The target is a bacterial helix-turn-helix transcriptional regulator.

Target sequence: MVEKIFRSQCPISSGLDLFGDKWSLLIVRDLLYHSERTFKDFSQSSENISSARLADRLSKLEKSGFLTKSKHPTNKKVFLYHLTQKGRDLAPILAEFVCWSNKYLNDHISEESKLFAEQLKDNREQVLSKYQNP

Starting nanobody (VHH), numbered sequentially rather than by an antibody scheme: EVQLVESGGGLVQPGGSLRLSCAASGFRFDLWTMSWVRQAPGKGLEWIGRISGFDKTRYNPSLKSLVTISRDNSKNTLYLQMNSLRAEDTATYYCARNPPLYDAMDYWGQGTTVTVSS

Nothing here has been measured: all structures and effects on binding are a model's predictions.

## Variant 1: F54R

The binder's Phe54, in CDR2, rests against target Gln119, Val127 and Lys130. Replacing it with arginine is expected to reduce affinity sharply. The variant cannot be placed reliably on the target, so its contacts are unknown, but a positive charge may be unwelcome beside Val127 and Lys130. The starting design remains the parent sequence.

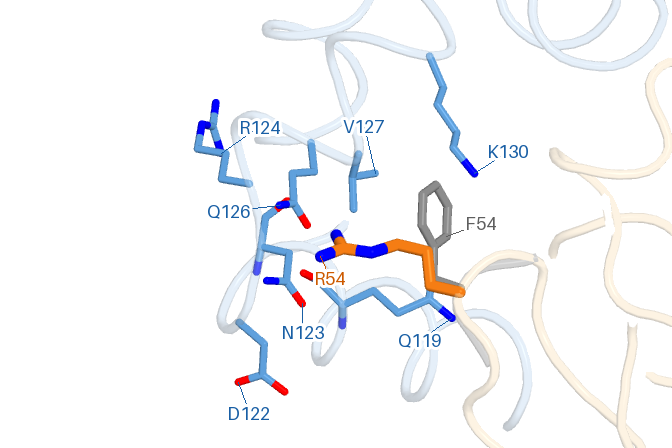
F54R laid onto the parent's pose, with the old side chain in gray, the new one in orange and target residues, including Gln119, Val127 and Lys130, in blue. Dashes in these pictures mark polar contacts in a single prediction; the text counts only contacts that most of the models share.

## Variant 2: Y102R

In CDR3, the binder's Tyr102 hydrogen bonds to target Arg29 and Glu47 and lies against Ser46. With arginine here, predicted affinity is essentially unchanged, and the mutation is not kept. Arg102 only grazes target Ser46, Ser110 and Glu112, which suggests that the tyrosine's hydrogen bonds bring little net benefit.

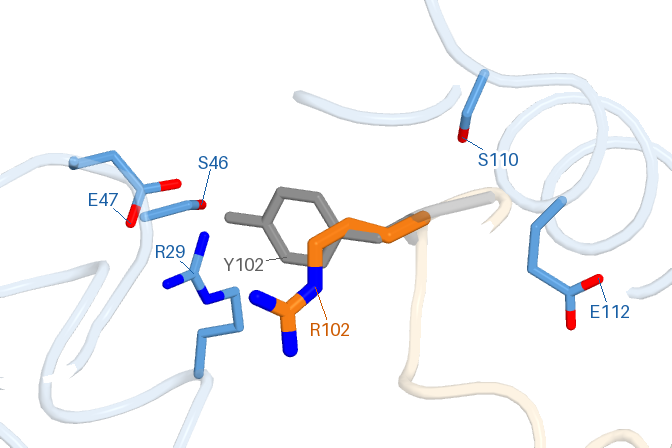
Y102R with target Arg29, Ser46, Glu47, Ser110 and Glu112.

## Variant 3: L31I

Leu31 in the binder's CDR1 sits against target Lys130 and Tyr131. Isoleucine is expected to leave affinity about where it is. It preserves those contacts and also reaches target Tyr33, so a similarly sized aliphatic residue seems to serve equally well. The parent sequence keeps leucine.

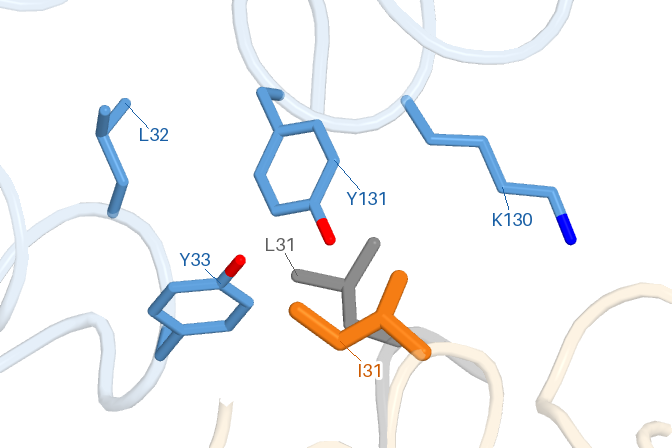
L31I with target Leu32, Tyr33, Lys130 and Tyr131.

## Variant 4: L31F/G53R

These mutations enlarge the binder's Leu31, which contacts target Lys130 and Tyr131, and its CDR2 residue Gly53, which just brushes Lys130. A large reduction in affinity is expected, and both are dropped. No dependable complex emerges. The ring could crowd its neighbours, or the arginine could repel Lys130, but the effects cannot be separated.

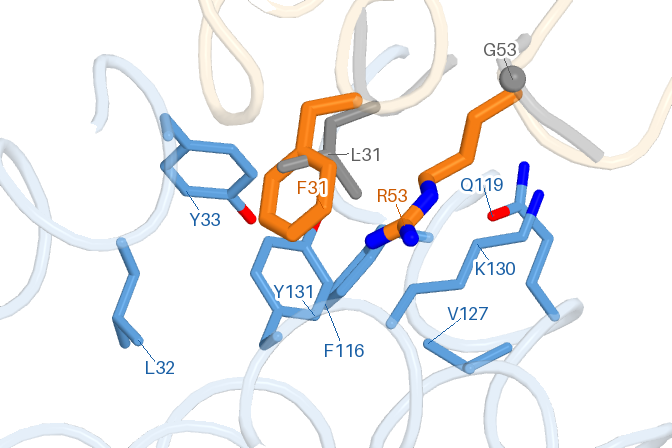
L31F/G53R laid onto the parent's pose, near target Tyr33, Gln119, Lys130 and Tyr131.

## Variant 5: F54Y/Y102W

The binder's Phe54, against target Gln119, Val127 and Lys130, gains a hydroxyl. Its Tyr102, hydrogen bonded to target Arg29 and Glu47, becomes tryptophan. The pair is expected to reduce affinity greatly and is not adopted. The binding geometry is uncertain, and either enlarged ring might be hard to accommodate.

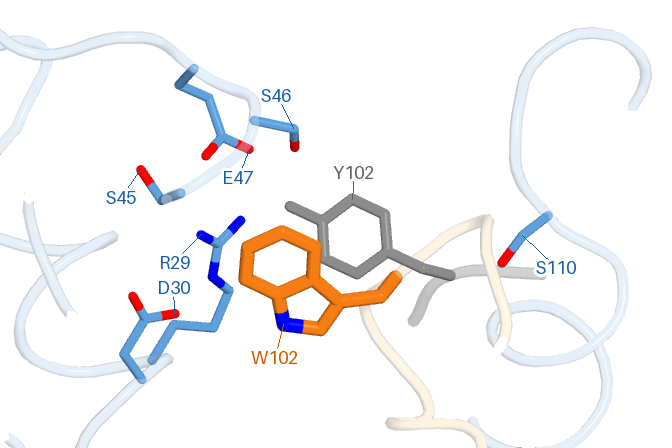
Y102W with target Arg29, Ser46, Glu47 and Ser110.

## Variant 6: L31W

Tryptophan replaces the binder's Leu31 next to target Lys130 and Tyr131. This mutation alone is expected to reduce affinity severely, so leucine stays. The model finds no convincing way to seat the variant. Since isoleucine is tolerated and the phenylalanine-containing variant also fares badly, the site probably lacks room for a bulky aromatic ring.

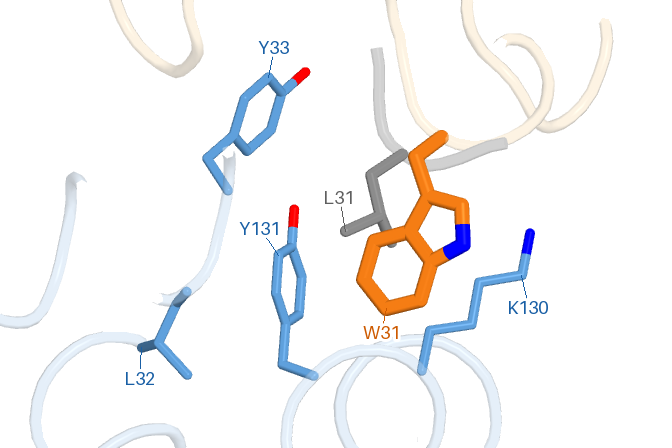
L31W with target Leu32, Tyr33, Lys130 and Tyr131.

## Variant 7: D30N/F54L

The binder's Asp30, a CDR1 residue in marginal contact with target Lys130, loses its charge. Its Phe54, against target Gln119, Val127 and Lys130, becomes leucine. Expected affinity is much reduced, and the parent sequence stands. There is no trustworthy pose to explain this, though weaker attraction to Lys130 or a poor fit of leucine could contribute.

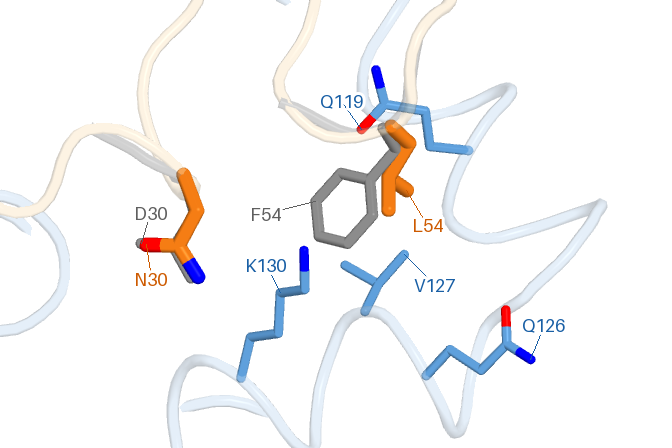
D30N/F54L laid onto the parent's pose, with target Gln119, Gln126, Val127 and Lys130.

## Variant 8: T33S

Thr33 in the binder's CDR1 hydrogen bonds to target Glu112 and presses against it. Serine, which lacks threonine's methyl group, is expected to enhance affinity. The hydrogen bond survives while the packing contact disappears, so the methyl may have been crowding the glutamate or restricting the hydroxyl's orientation. T33S enters the parent sequence.

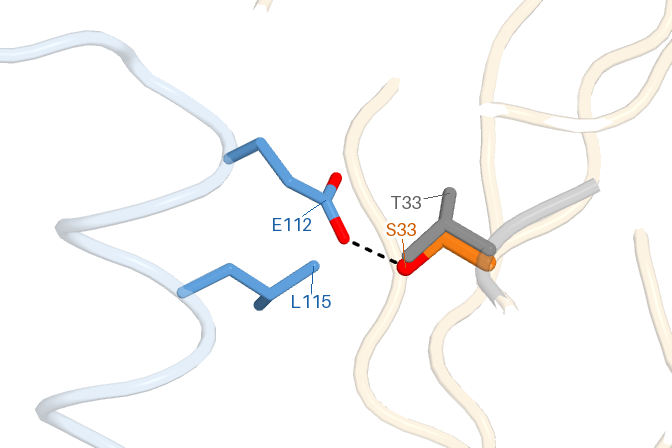
T33S with target Glu112 and Leu115.

## Variant 9: K56I/L101F

The binder's Lys56, in CDR2, lies along target Leu115, Glu118 and Gln119 and forms salt bridges with Glu118 and Asp122. Its Leu101, in CDR3, nestles among target Arg29, Tyr33, Val98, Ser113 and Phe116, with backbone hydrogen bonds to Ser110 and Ser113. Together the mutations are expected to enhance affinity, and both are carried forward.

Ile56 keeps the packing without the salt bridges, and Phe101 retains leucine's partners. Elsewhere, binder Trp32 now packs against target Tyr33, while target Gln119 gains packing from binder Ser52 and a hydrogen bond from the Gly53 backbone. Phenylalanine may fill its partly aromatic pocket better, and isoleucine may suit the helix surface, but neither can be credited alone.

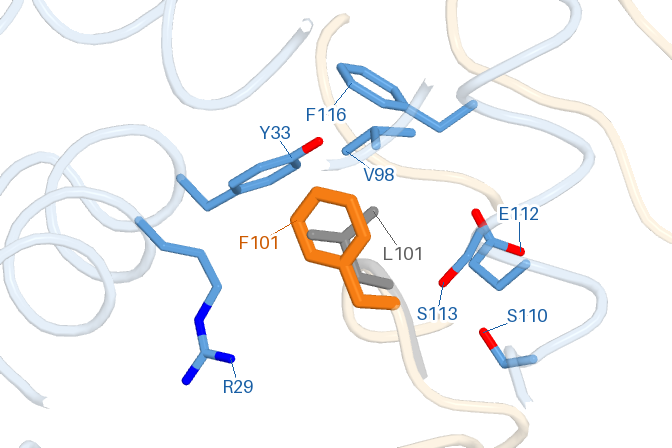
L101F among target Arg29, Tyr33, Val98, Ser113 and Phe116.

## Variant 10: P99K

Pro99 in the binder's CDR3 makes only glancing contact with target Glu112. Lysine is expected to enhance affinity, and P99K joins the parent sequence. In this model Lys99 merely skims target Ser46 and Glu112, so the contacts do not explain the gain. A freer backbone or a positive charge near the glutamate might help.

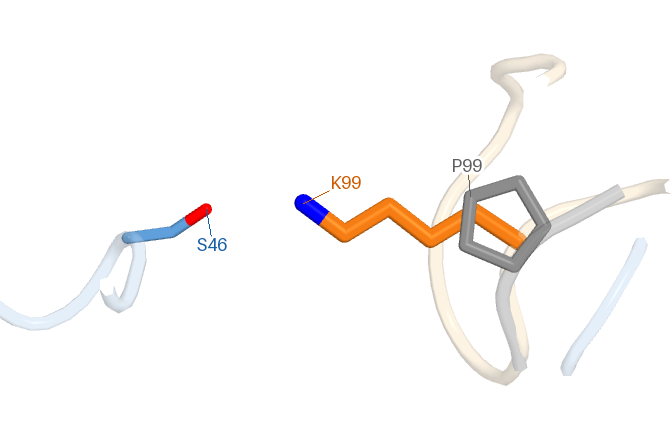
P99K with target Ser46.

## Variant 11: R50K/F54V

The binder's Arg50, in CDR2, forms a salt bridge with target Glu112 and leans on Leu115. Its Phe54 now contacts target Gln119, Asn123, Gln126, Val127 and Lys130, with a backbone hydrogen bond to Gln119. No appreciable change in affinity is expected from the pair, which is not kept.

Lys50 preserves arginine's contacts, whereas Val54 reaches only Gln119. Binder Ser52 and Gly53 lose their hydrogen bonds to Gln119, and target Lys130 trades a salt bridge with binder Asp30 for a hydrogen bond to the Gly53 backbone. A ring at position 54 thus appears dispensable in this setting, although the contacts do not show why the losses cost so little.

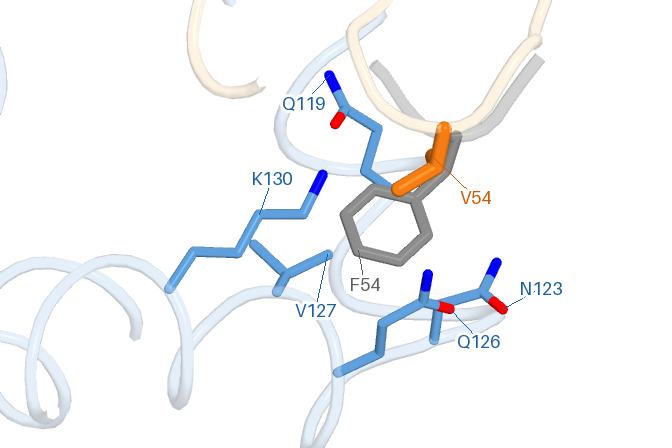
F54V with target Gln119, Asn123, Gln126, Val127 and Lys130.

## Variant 12: W32F/S52T

Trp32 in the binder's CDR1 rests on target Tyr33 and His34. Ser52 in its CDR2 contacts target Leu115 and Gln119 and hydrogen bonds to the latter. Enhanced affinity is expected, and both mutations pass into the parent sequence. Phe32 and Thr52 keep the same interactions, while binder Ile56 loses touch with Leu115. A smaller ring or a more constrained hydroxyl may fit better, but the contacts single out neither.

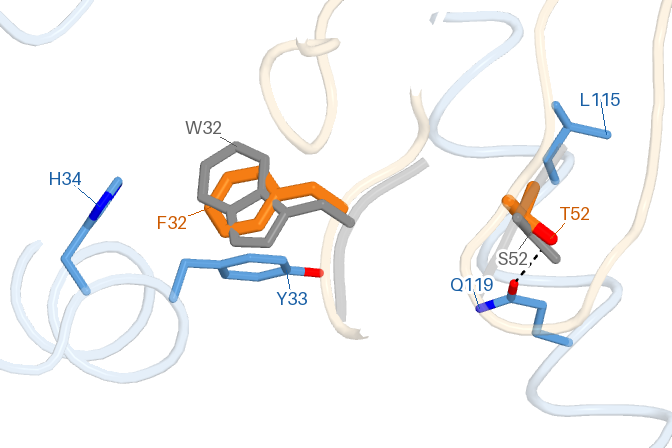
W32F/S52T with target Tyr33, His34, Leu115 and Gln119.

## Variant 13: I56N/Y102T

The binder's Ile56 lies against target Glu118 and Gln119, and its Tyr102 engages target Arg29, Ser46 and Glu47. Putting small polar residues at both positions is expected to reduce affinity, so neither is retained. Asn56 scarcely reaches Gln119, Thr102 only brushes target Ser110 and Glu112, and binder Phe54 loses its backbone hydrogen bond to Gln119. Since Y102R gives up tyrosine's bonds at no evident cost, lost packing at position 56 is a plausible but unproven cause.

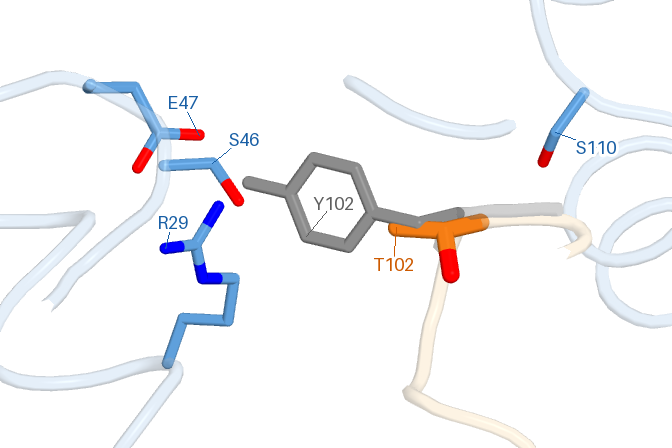
Y102T with target Arg29, Ser46, Glu47 and Ser110.

## Variant 14: F54Y/F101S

Tyrosine replaces the binder's Phe54 beside target Gln119, Val127 and Lys130, and serine replaces its Phe101 in the pocket lined by target Tyr33, Val98 and Phe116. This variant is expected to reduce affinity drastically and is set aside. Its placement on the target is unresolved. Serine would probably leave the pocket largely empty, but F54Y also appears in variant 5 and may be harmful itself.

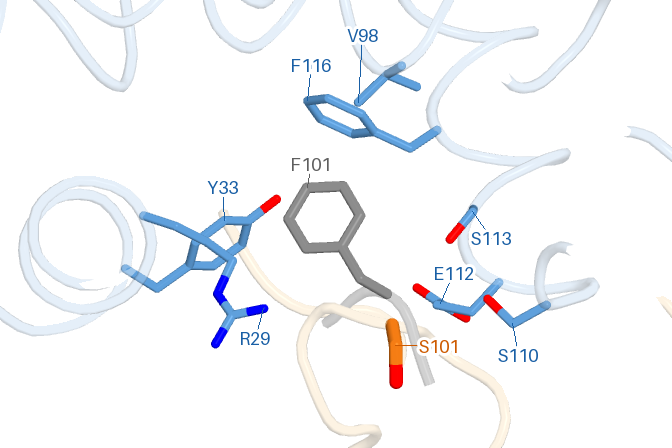
F101S laid onto the parent's pose, among target Arg29, Tyr33, Val98 and Phe116.

## Variant 15: P100I

Pro100 in the binder's CDR3 sits against target Tyr33. With isoleucine, a steep reduction in affinity is expected, and proline stays. Ile100 still contacts Tyr33, so no lost partner accounts for the result. Proline's ring may hold the loop in a shape that presents the neighbouring Phe101 to its pocket.

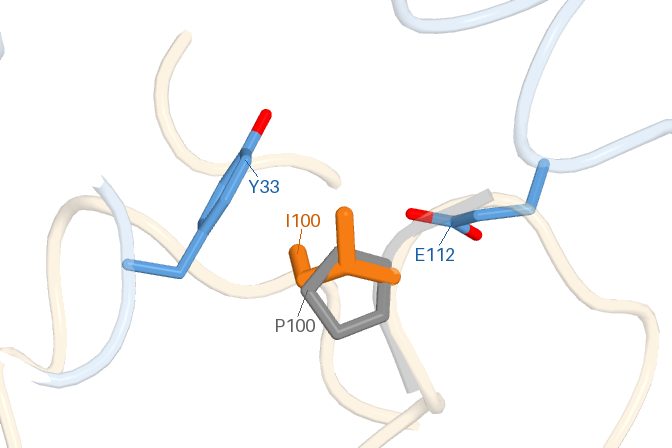
P100I with target Tyr33 and Glu112.

## Variant 16: P100L

Leucine takes the place of the binder's Pro100 against target Tyr33. It is expected to reduce affinity strongly and is not adopted. The Tyr33 contact persists, and binder Asp30 even gains a backbone hydrogen bond to target Lys130. As both aliphatic replacements do badly, proline's rigidity or compact shape probably matters more than hydrophobic contact alone.

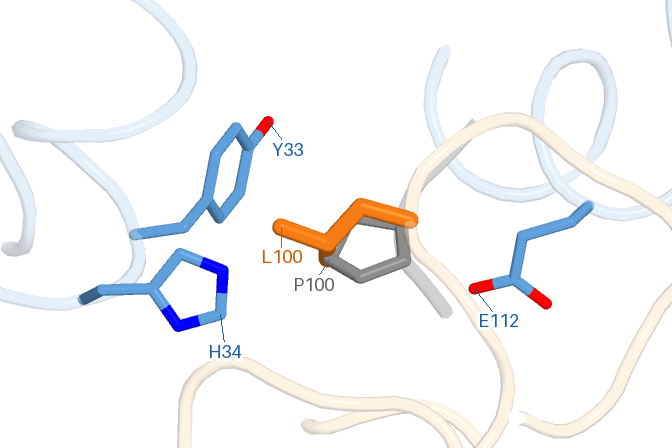
P100L with target Tyr33, His34 and Glu112.

## Variant 17: R50E/Y102K

The binder's Arg50 pairs with target Glu112 and touches Leu115, while its Tyr102 hydrogen bonds to target Arg29 and Glu47. Reversing the charge of the first and making the second positive is expected to reduce affinity greatly, leaving the parent sequence unchanged.

Glu50 now faces the negative Glu112. Lys102 forms a salt bridge with Glu47 and a hydrogen bond to target Ser46, but lies close to the positive Arg29. Binder Asn98 gains a hydrogen bond to Glu112, while binder Arg58 loses its salt bridge to target Glu118 and binder Lys99 loses a hydrogen bond it makes to Ser46 in the parent. Repulsion at position 50 is a likely contributor, given that a positive residue at 102 is tolerated in variant 2.

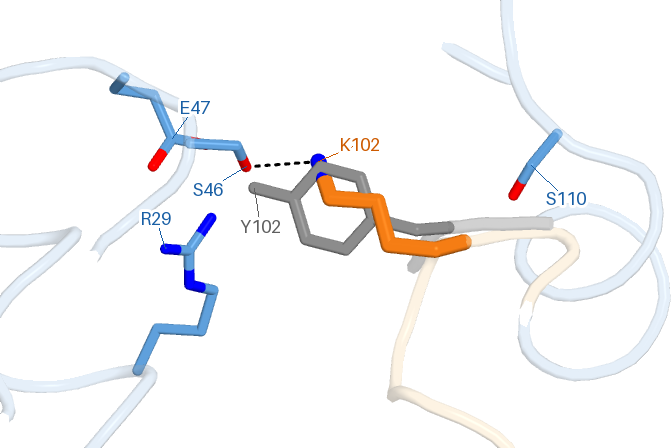
Y102K with target Arg29, Ser46, Glu47 and Ser110.

## Final design

The best design is variant 12, which carries T33S, K56I/L101F, P99K and W32F/S52T. It has a confidently modelled interface and is expected to have much higher affinity than the starting nanobody.

Final sequence: EVQLVESGGGLVQPGGSLRLSCAASGFRFDLFSMSWVRQAPGKGLEWIGRITGFDITRYNPSLKSLVTISRDNSKNTLYLQMNSLRAEDTATYYCARNKPFYDAMDYWGQGTTVTVSS

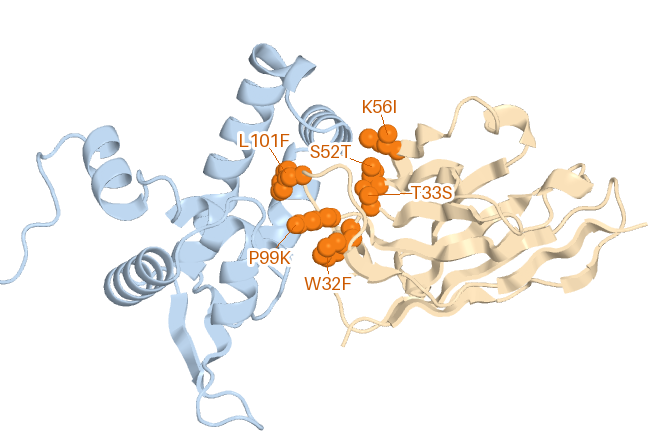
The whole final complex, with the target in pale blue, the binder in pale orange and side chains that differ from the start as orange spheres.

## What the target wants from a binder

In CDR3, the predictions favor proline at binder position 100, followed by a large hydrophobic residue in the pocket around target Tyr33, Val98 and Phe116. The best design uses Phe101, with binder Asp103 hydrogen bonding to the nearby backbone of target Glu111 and Glu112. Lysine is preferred to proline at 99, and 102 accepts tyrosine or arginine.

The target's charged residues favor complementary partners. Glu112 is met by a small hydroxyl residue at binder position 33 and a positive one at 50, Glu118 by binder Arg58, and Lys130 by binder Asp30. For packing, the predictions favor leucine or isoleucine at binder position 31, along with Phe32, Thr52 and Ile56, though these three arrive only in paired mutations. Phenylalanine is the safest choice at 54, with valine tolerated alongside R50K.

The predictions argue most directly against tryptophan at 31, arginine at 54 and isoleucine or leucine at 100. Paired mutations also caution against a negative charge at 50, tyrosine or leucine at 54, and small polar residues at 56 or 101.